# An antibody Fv against an NAD(P)-binding domain

The starting design is an antibody Fv that sits across a short helix and its flanking loops on an NAD(P)-binding domain-containing protein from Gammaproteobacteria. Every structure and outcome here comes from computation, not measurement.

The target: MTKSGTKVGFIGLGIMGTPMALNLIKAGHTLFVSSRSKIPAELAEAGATVCTNATEVARRADIIITMVP

The starting Fv, numbered sequentially along each chain: VH: QVQLQESGPGLVKPSETLSLTCTVSGGSIDYLNDSWVRQPPGKGLEWIGYIAINGKTNYNPSLKSRLTISVDMSKSQFSLTLSSATAADTAVYYCARKTLISPGDTSFYWGQGTLVTVSS VL: DIVMTQSPLSLPVTPGEPASISCRSSQSLLDSNGDNLLAWYLQKPGQSPQLLIYLASNRASGVPDRFSGSGSGTDFTLKISRVEAEDVGVYYCMQRINGLYTFGQGTRLEIK

Predicted starting complex, target first:
Amino acid sequence: MTKSGTKVGFIGLGIMGTPMALNLIKAGHTLFVSSRSKIPAELAEAGATVCTNATEVARRADIIITMVP
Amino acid sequence: QVQLQESGPGLVKPSETLSLTCTVSGGSIDYLNDSWVRQPPGKGLEWIGYIAINGKTNYNPSLKSRLTISVDMSKSQFSLTLSSATAADTAVYYCARKTLISPGDTSFYWGQGTLVTVSS
Amino acid sequence: DIVMTQSPLSLPVTPGEPASISCRSSQSLLDSNGDNLLAWYLQKPGQSPQLLIYLASNRASGVPDRFSGSGSGTDFTLKISRVEAEDVGVYYCMQRINGLYTFGQGTRLEIK
């Protein structure tokens, strides 16, 4: 279990990644997300930070999760 | 059941700060954000902004420069301030809690609404 | 900023007749999952808004099946197959792209 406030990045979100990202926010982690298309709105609604590209996510996060086909 | 109730002064003088508080009761349902929405008399709904479960705020760009939304966890309350009030800010103000029903499906629990009039 | 435009703004209907309300957005409302981030709300006189349709086409719990939503991308429609007296109120579409909410101007449905 990472400490509360750990910066976690998601690159390439889809149906499979969204529930995991929401659970990390609820557990107190700071989330940075990027996707080629608009991200699922519930992530922004829960307070995830939407980054413009994967480079920004990588720069800001301590841990990177990639969810690409 | 989750209930939301708006409170605050119903009359605000021009140039002063409009301040409202929403008290949330009736349980600890998982939620995404706490929102404010307003409706000028006889007109449509306008989203003001929210504070998300992690404390991040998201504001309507047209109001952002005058707007602060904050939370007091110890009182189960969240608040709205809108500085430099004008007659255009006269509206019914609703507080609302946005919850996740299922993946992709979100819904608001709404307060009853409270009229705030900005007038001399 | 995403602009939401409804038509008509006023909709008088005889009870038992169908009704149709259009909502257009200035940008696509499709997200990365292929879902349209568009909801329909009804505000009855003197009440807070209530959810009718989410993700463009799904009825919320307790909403009668005479209500249906359709459309994708930028053009959306709410239909009521047979209007009843209890359907009176103002109908709003709302988009939620990137957690920024925008309501349409509203369509006032009245019994004539």

The target's helix carries Glu42 and Glu45. Heavy-chain Leu32 rests against both, while heavy-chain Lys98 and light-chain Arg96 form salt bridges with Glu45. To one side, CDR-H2 covers the target's Ala46 and Gly47; to the other, CDR-L1 and CDR-L3 meet its Lys38. Each trial is compared with the incumbent, the best design so far.

1. Do tyrosine in place of heavy-chain Gly104 and lysine in place of light-chain Arg96 make the Fv stick better? No, predicted binding is far worse, and no reliable pose emerges. Gly104 in CDR-H3 hydrogen-bonds through its backbone to the target's Glu42, and Arg96 in CDR-L3 touches Ala41 while pairing with Glu45. A ring may crowd the first site, or lysine may fall short at the second.

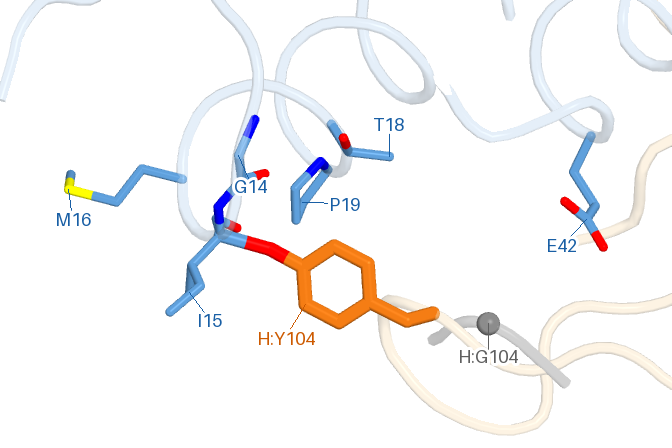
Tyrosine in place of heavy-chain Gly104 near the target's Ile15, Thr18 and Glu42, with old side chains gray, new ones orange and target residues blue. The close-ups each come from a single predicted structure, whose polar contacts are dashed; the description keeps to bonds found in a majority of the models.

2. With valine in place of heavy-chain Leu32 and histidine in place of heavy-chain Leu100, do we lose affinity? Yes, predicted affinity falls. Val32 keeps leucine's partners, and His100 turns a glancing contact into packing on the target's Thr18 and Leu22 and a hydrogen bond to Glu42. But the pose shifts, and heavy-chain Asn33 and Tyr50 lose their bonds to the helix backbone, which may outweigh the gains.

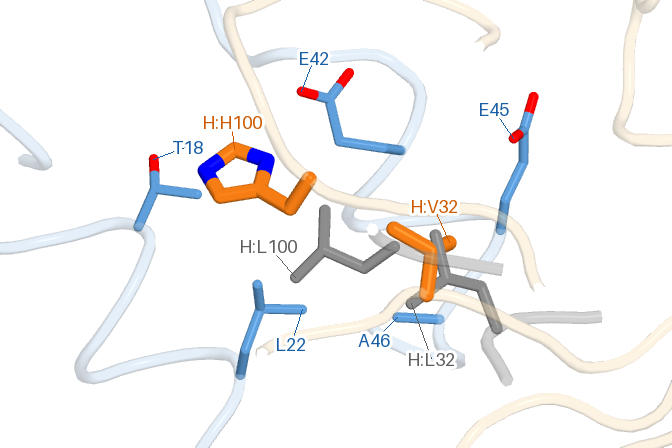
Valine and histidine in place of heavy-chain Leu32 and Leu100, with the target's Thr18, Leu22, Glu42 and Glu45.

3. Are phenylalanine in place of heavy-chain Leu100 and threonine in place of light-chain Ser32 an improvement or a regression? Neither; the variant is predicted to perform on par, and the incumbent stays. Phe100 settles against the target's hydrophobic Leu22, while Thr32 gives up serine's hydrogen bonds to the Lys38 backbone. The effects may cancel, or both may be small.

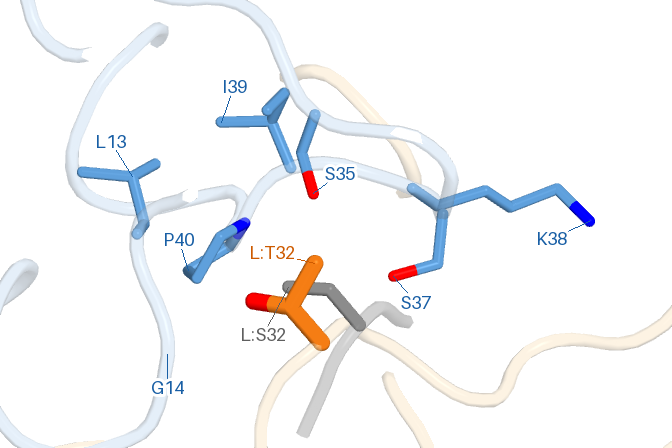
Threonine in place of light-chain Ser32, with the target's Ser37, Lys38 and Ile39.

4. Do lysine in place of heavy-chain Asn33 and methionine in place of light-chain Ile97 help or harm? They harm predicted binding badly, leaving no dependable pose. Asn33 bonds to the backbone of the target's Glu45, and Ile97 lies against Lys38. Lysine's charge might seem to suit a glutamate, but it may be too long for a backbone contact; methionine could also be responsible.

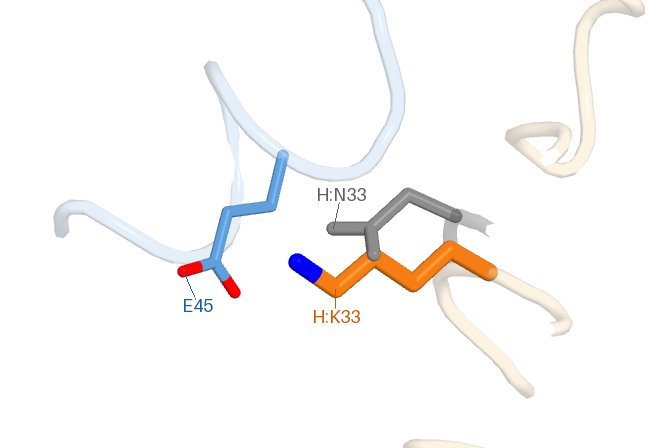
Lysine in place of heavy-chain Asn33, with the target's Glu45.

5. Does a variant with glycine in place of heavy-chain Asn54 and glutamine in place of light-chain Arg96 at least match the incumbent? No, its predicted binding falls short. Glycine gives up asparagine's packing on the target's Ile25 and its bond to the Gly47 backbone. Neutral glutamine only grazes Glu45, losing the salt bridge and the Ala41 contact. Either loss could explain the decline.

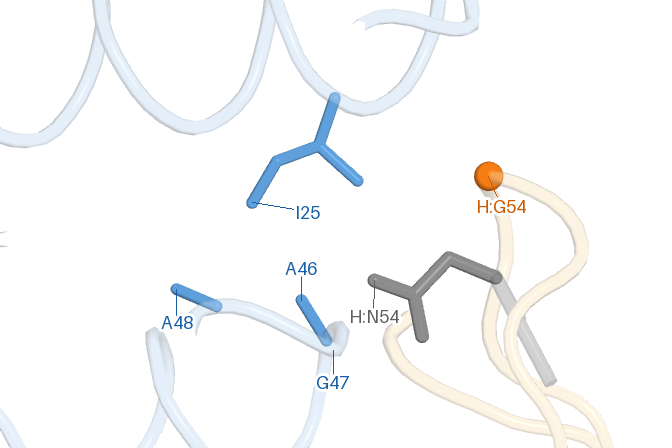
Glycine in place of heavy-chain Asn54, with the target's Ile25, Ala46 and Gly47.

6. Is binding stronger with lysine in place of heavy-chain Leu32 and isoleucine in place of light-chain Asp31? No, it is predicted to weaken. Lys32 lies along the target's two glutamates without forming a salt bridge and loses Ala46. Ile31 packs against Lys38 and Pro40, which aspartate only brushes, but neighboring light-chain Ser32 loses a bond to the Lys38 backbone. The added hydrophobic contact apparently does not compensate.

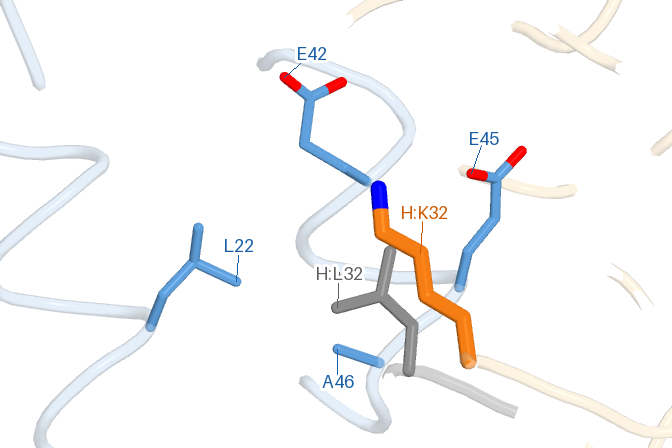
Lysine in place of heavy-chain Leu32, with the target's Glu42, Glu45 and Ala46.

7. If we put glutamate in place of heavy-chain Tyr50 and leucine in place of heavy-chain Gly104, does affinity drop? Yes, predicted affinity drops sharply, with no credible pose. Tyr50 bonds to the backbone of the target's Ala44 and rests on Glu45, so glutamate there would set like charges together. Leucine may also crowd the close backbone approach that Gly104 makes to Glu42.

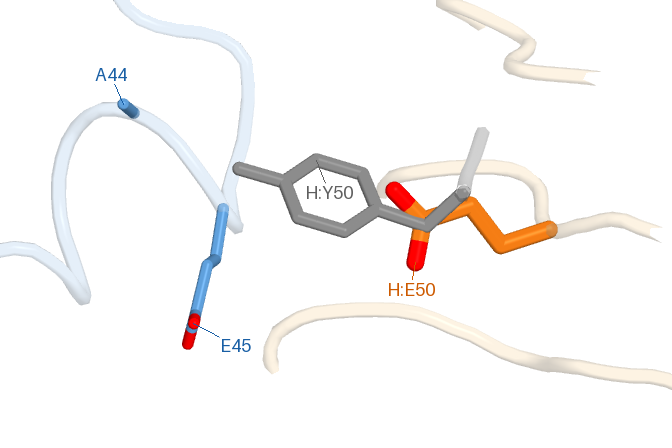
Glutamate in place of heavy-chain Tyr50, with the target's Ala44 and Glu45.

8. Do valine in place of light-chain Ile97 and arginine in place of light-chain Leu100 mark an advance or a setback? An advance in predicted binding, and this variant becomes the incumbent. The contacts do not explain it: the smaller Val97 lets go of the target's Lys38 in this model, and neither residue at position 100 touches the target consistently.

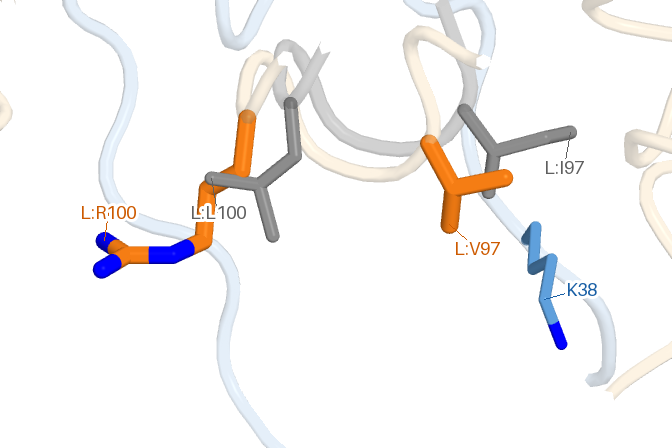
Valine and arginine in place of light-chain Ile97 and Leu100, with the target's Lys38.

9. Is binding helped or harmed by lysine in place of heavy-chain Tyr50 and glutamate in place of light-chain Asp31? Harmed, according to the prediction. Lys50 gains a salt bridge to the target's Glu45 but loses tyrosine's bond to the Ala44 backbone, while position 31 has no lasting contact before or after. Another positive charge at Glu45 seems a poor trade for the aromatic ring.

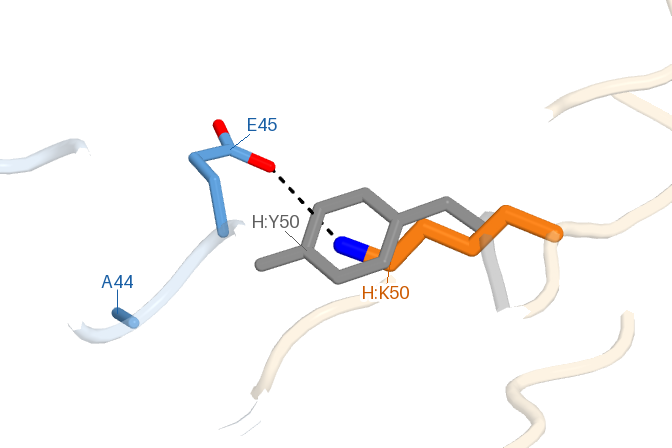
Lysine in place of heavy-chain Tyr50, with the target's Ala44 and Glu45.

10. With asparagine in place of heavy-chain Lys56 and glycine in place of heavy-chain Lys98, does the Fv hold level with the incumbent? Yes, it is predicted to surpass it, and both replacements carry forward. Asn56 hydrogen-bonds to the backbone of the target's Gly47, where lysine only packs. Gly98 surrenders a salt bridge to Glu45, but heavy-chain Thr106 now bonds to that glutamate. Short polar groups may fit better here, though neither replacement is tested alone.

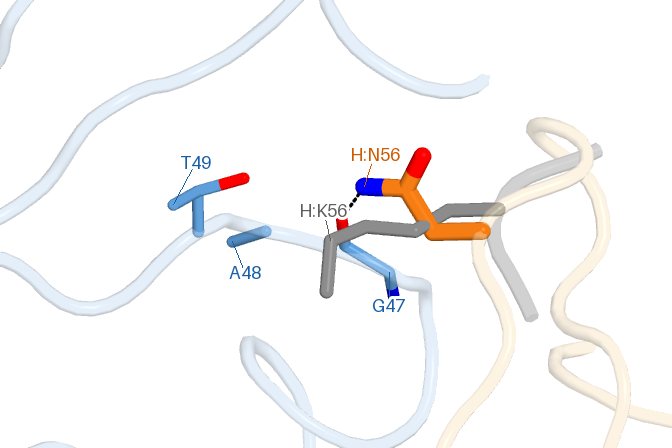
Asparagine in place of heavy-chain Lys56, with the target's Gly47, Ala48 and Thr49.

11. Do glycine in place of heavy-chain Asn33 and tryptophan in place of heavy-chain Tyr50 tighten binding? No, predicted binding stays roughly where it is, as does the incumbent. The old bonds to the target's Glu45 and Ala44 backbones disappear, but Trp50 lies against Glu45 and bonds to its backbone. The larger ring plausibly takes over asparagine's job.

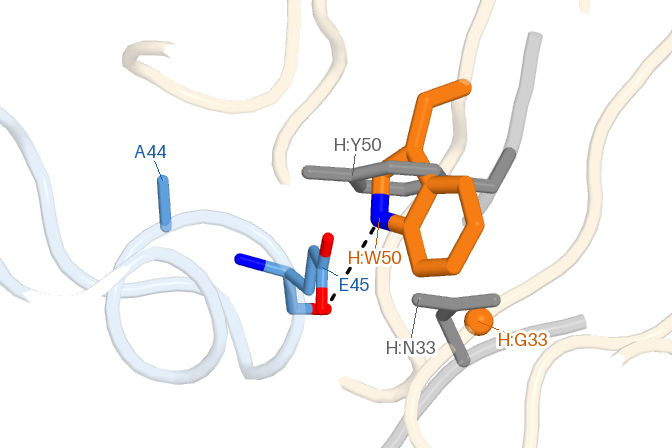
Tryptophan and glycine in place of heavy-chain Tyr50 and Asn33, with the target's Ala44 and Glu45.

12. Does phenylalanine in place of both heavy-chain Leu32 and light-chain Leu30 cost affinity? Yes, the predicted loss is large. Phe32 keeps only the target's Ala46, losing both glutamates, and Phe30 loses a faint contact with Lys38. Heavy-chain Asp30's salt bridge to Lys26 and heavy-chain Leu100's packing on Glu42 also go, suggesting that the rings disturb the surrounding fit.

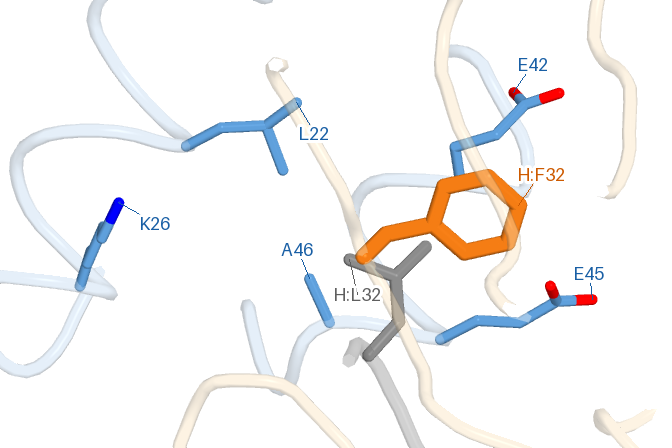
Phenylalanine in place of heavy-chain Leu32, with the target's Lys26, Glu42, Glu45 and Ala46.

13. Are isoleucine in place of heavy-chain Leu32 and leucine in place of light-chain Gly99 a step forward or back? A long step back in predicted binding. Ile32 loses the target's Glu45, while Leu99 presses on Ala44 and Glu45, which glycine merely skims. Heavy-chain Asn33, Tyr50 and Asn56 all lose their bonds to the target's backbone, perhaps because the added bulk nudges the helix away.

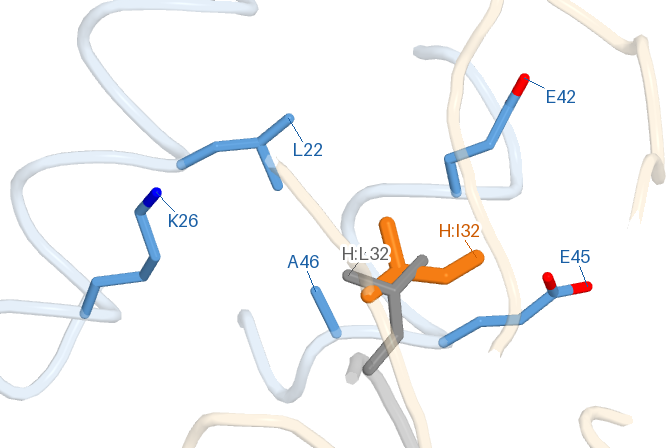
Isoleucine in place of heavy-chain Leu32, with the target's Glu42, Glu45 and Ala46.

14. Do lysine in place of heavy-chain Leu32 and glycine in place of light-chain Tyr101 help or hurt? They hurt predicted binding greatly. The Fv adopts a different pose, with neither position in steady contact. Leu32 and Tyr101 both pack on the target's Glu45, and the tyrosine also hydrogen-bonds to it, so removing both probably unseats the helix.

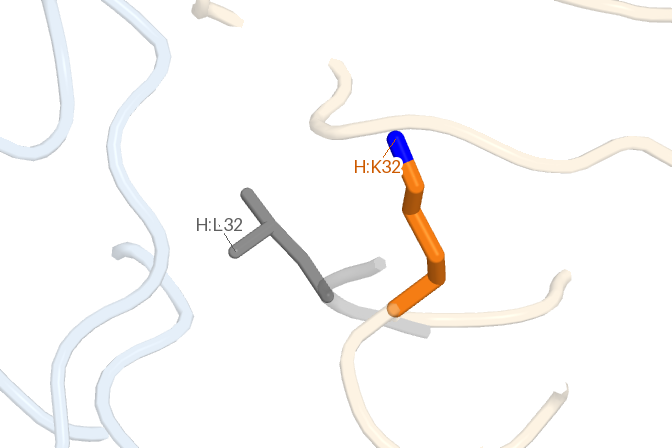
Lysine in place of heavy-chain Leu32 in an overlay of the two designs, with no target residue close enough to draw.

15. Does a variant with arginine in place of heavy-chain Ser107 and asparagine in place of light-chain Asp35 measure up to the incumbent? Yes, it exceeds it in predicted binding and takes its place. Neither position holds a contact before or after, so direct interactions offer no explanation. Both replacements make the Fv more positive, which might suit the acidic helix from a distance.

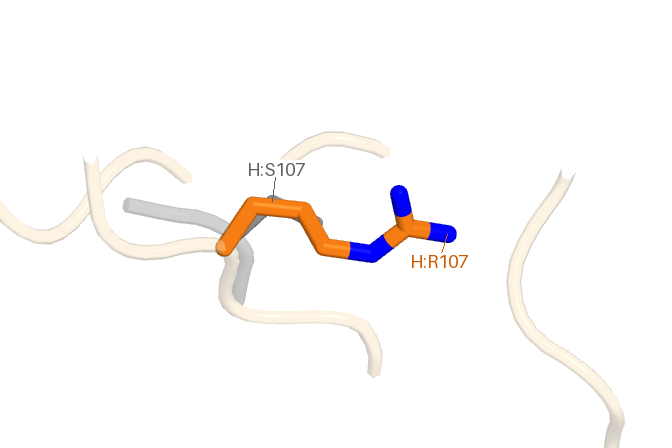
Arginine in place of heavy-chain Ser107, with no target residue close enough to draw.

16. Does asparagine in place of both heavy-chain Asp34 and heavy-chain Asp105 improve binding? No, it is predicted to be far worse, and no trustworthy pose forms. Neither aspartate touches the target steadily, so the contacts leave this unexplained. Making the Fv more positive is evidently no general recipe.

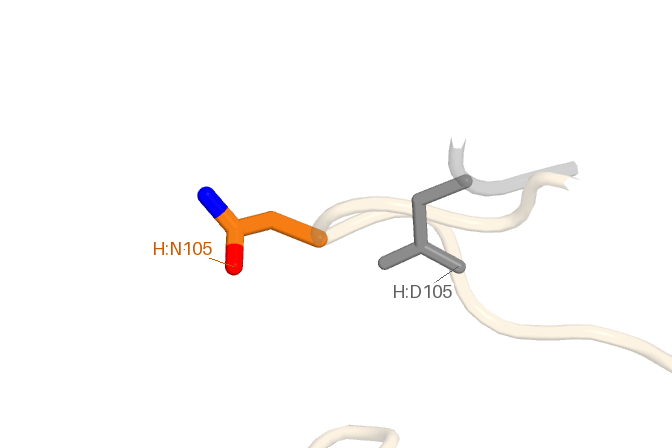
Asparagine in place of heavy-chain Asp105 in an overlay of the two designs, with no target residue close enough to draw.

17. With lysine in place of heavy-chain Ile29 and asparagine in place of heavy-chain Asp34, is affinity lost? No, predicted affinity is kept, and the incumbent stands. Neither CDR-H1 position makes a lasting target contact in either design. Asn34 is therefore tolerated, at least alongside Lys29.

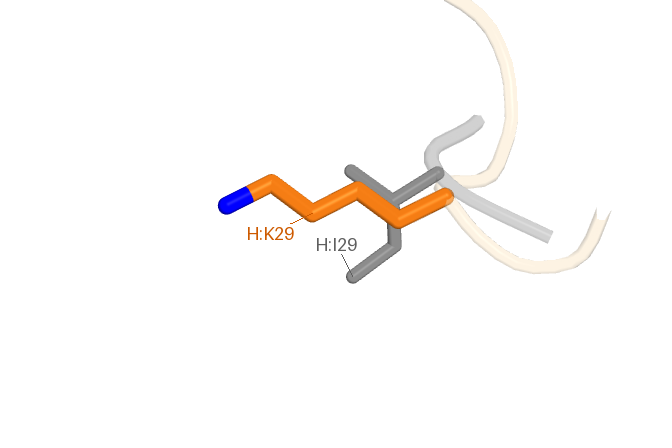
Lysine in place of heavy-chain Ile29, with no nearby target residue to draw.

18. Are isoleucine in place of heavy-chain Thr99 and asparagine in place of heavy-chain Asp105 an improvement or a regression? Neither; predicted binding is on par, so the incumbent remains. Both CDR-H3 positions lack steady target contact, though light-chain Gln27 loses a bond to the target's Lys38. Each aspartate from trial 16 can thus go separately, hinting that the Fv needs one of the two, although the accompanying replacements cloud that inference.

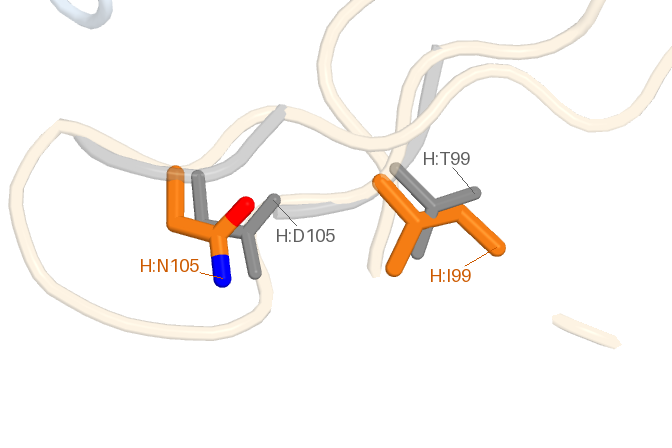
Isoleucine and asparagine in place of heavy-chain Thr99 and Asp105, with no nearby target residue to draw.

The best design comes from trial 15. It carries heavy-chain Asn56, Gly98 and Arg107 and light-chain Val97, Arg100 and Asn35, and is predicted to bind far better than the start, with moderate confidence in the modelled interface.

Its sequence: VH: QVQLQESGPGLVKPSETLSLTCTVSGGSIDYLNDSWVRQPPGKGLEWIGYIAINGNTNYNPSLKSRLTISVDMSKSQFSLTLSSATAADTAVYYCARGTLISPGDTRFYWGQGTLVTVSS VL: DIVMTQSPLSLPVTPGEPASISCRSSQSLLDSNGNNLLAWYLQKPGQSPQLLIYLASNRASGVPDRFSGSGSGTDFTLKISRVEAEDVGVYYCMQRVNGRYTFGQGTRLEIK

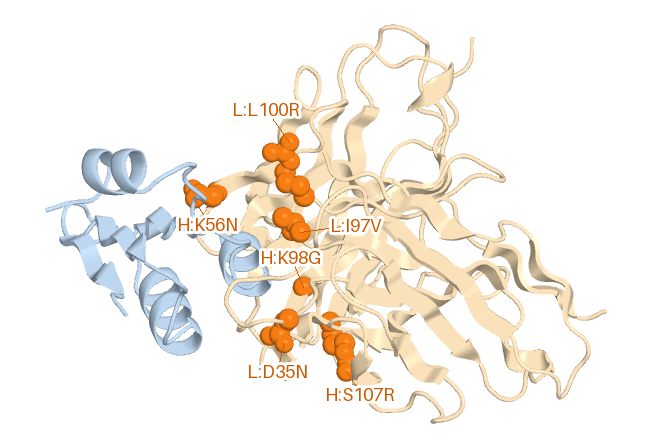
The final complex, with the target pale blue, the Fv pale orange and side chains that differ from the start as orange spheres.

What does this target want? The predictions favor surrounding its Glu45 with mixed chemistry: a salt bridge from light-chain Arg96, hydrogen bonds and packing from light-chain Tyr101 and heavy-chain Thr106, and leucine at heavy-chain position 32, spanning Glu42, Glu45 and Ala46. Every variant replacing that leucine fares worse, though each carries a second replacement.

They also favor hydrogen bonds to the target's exposed backbone. Heavy-chain Asn54 and Asn56 supply them at Gly47, and heavy-chain Asn33 and Tyr50 along the helix, where a glycine and tryptophan pair does about as well. At the edges, heavy-chain Asp30 pairs with the target's Lys26, while CDR-L1 and light-chain Val97 meet Lys38 in the final model.

The predictions argue against bulk at heavy-chain Gly104 and light-chain Gly99, charge at heavy-chain position 50, and neutralizing heavy-chain Asp34 and Asp105 together. Since all replacements come in pairs, these are inferences, but they suggest that preserving a close fit to the helix matters more than adding salt bridges.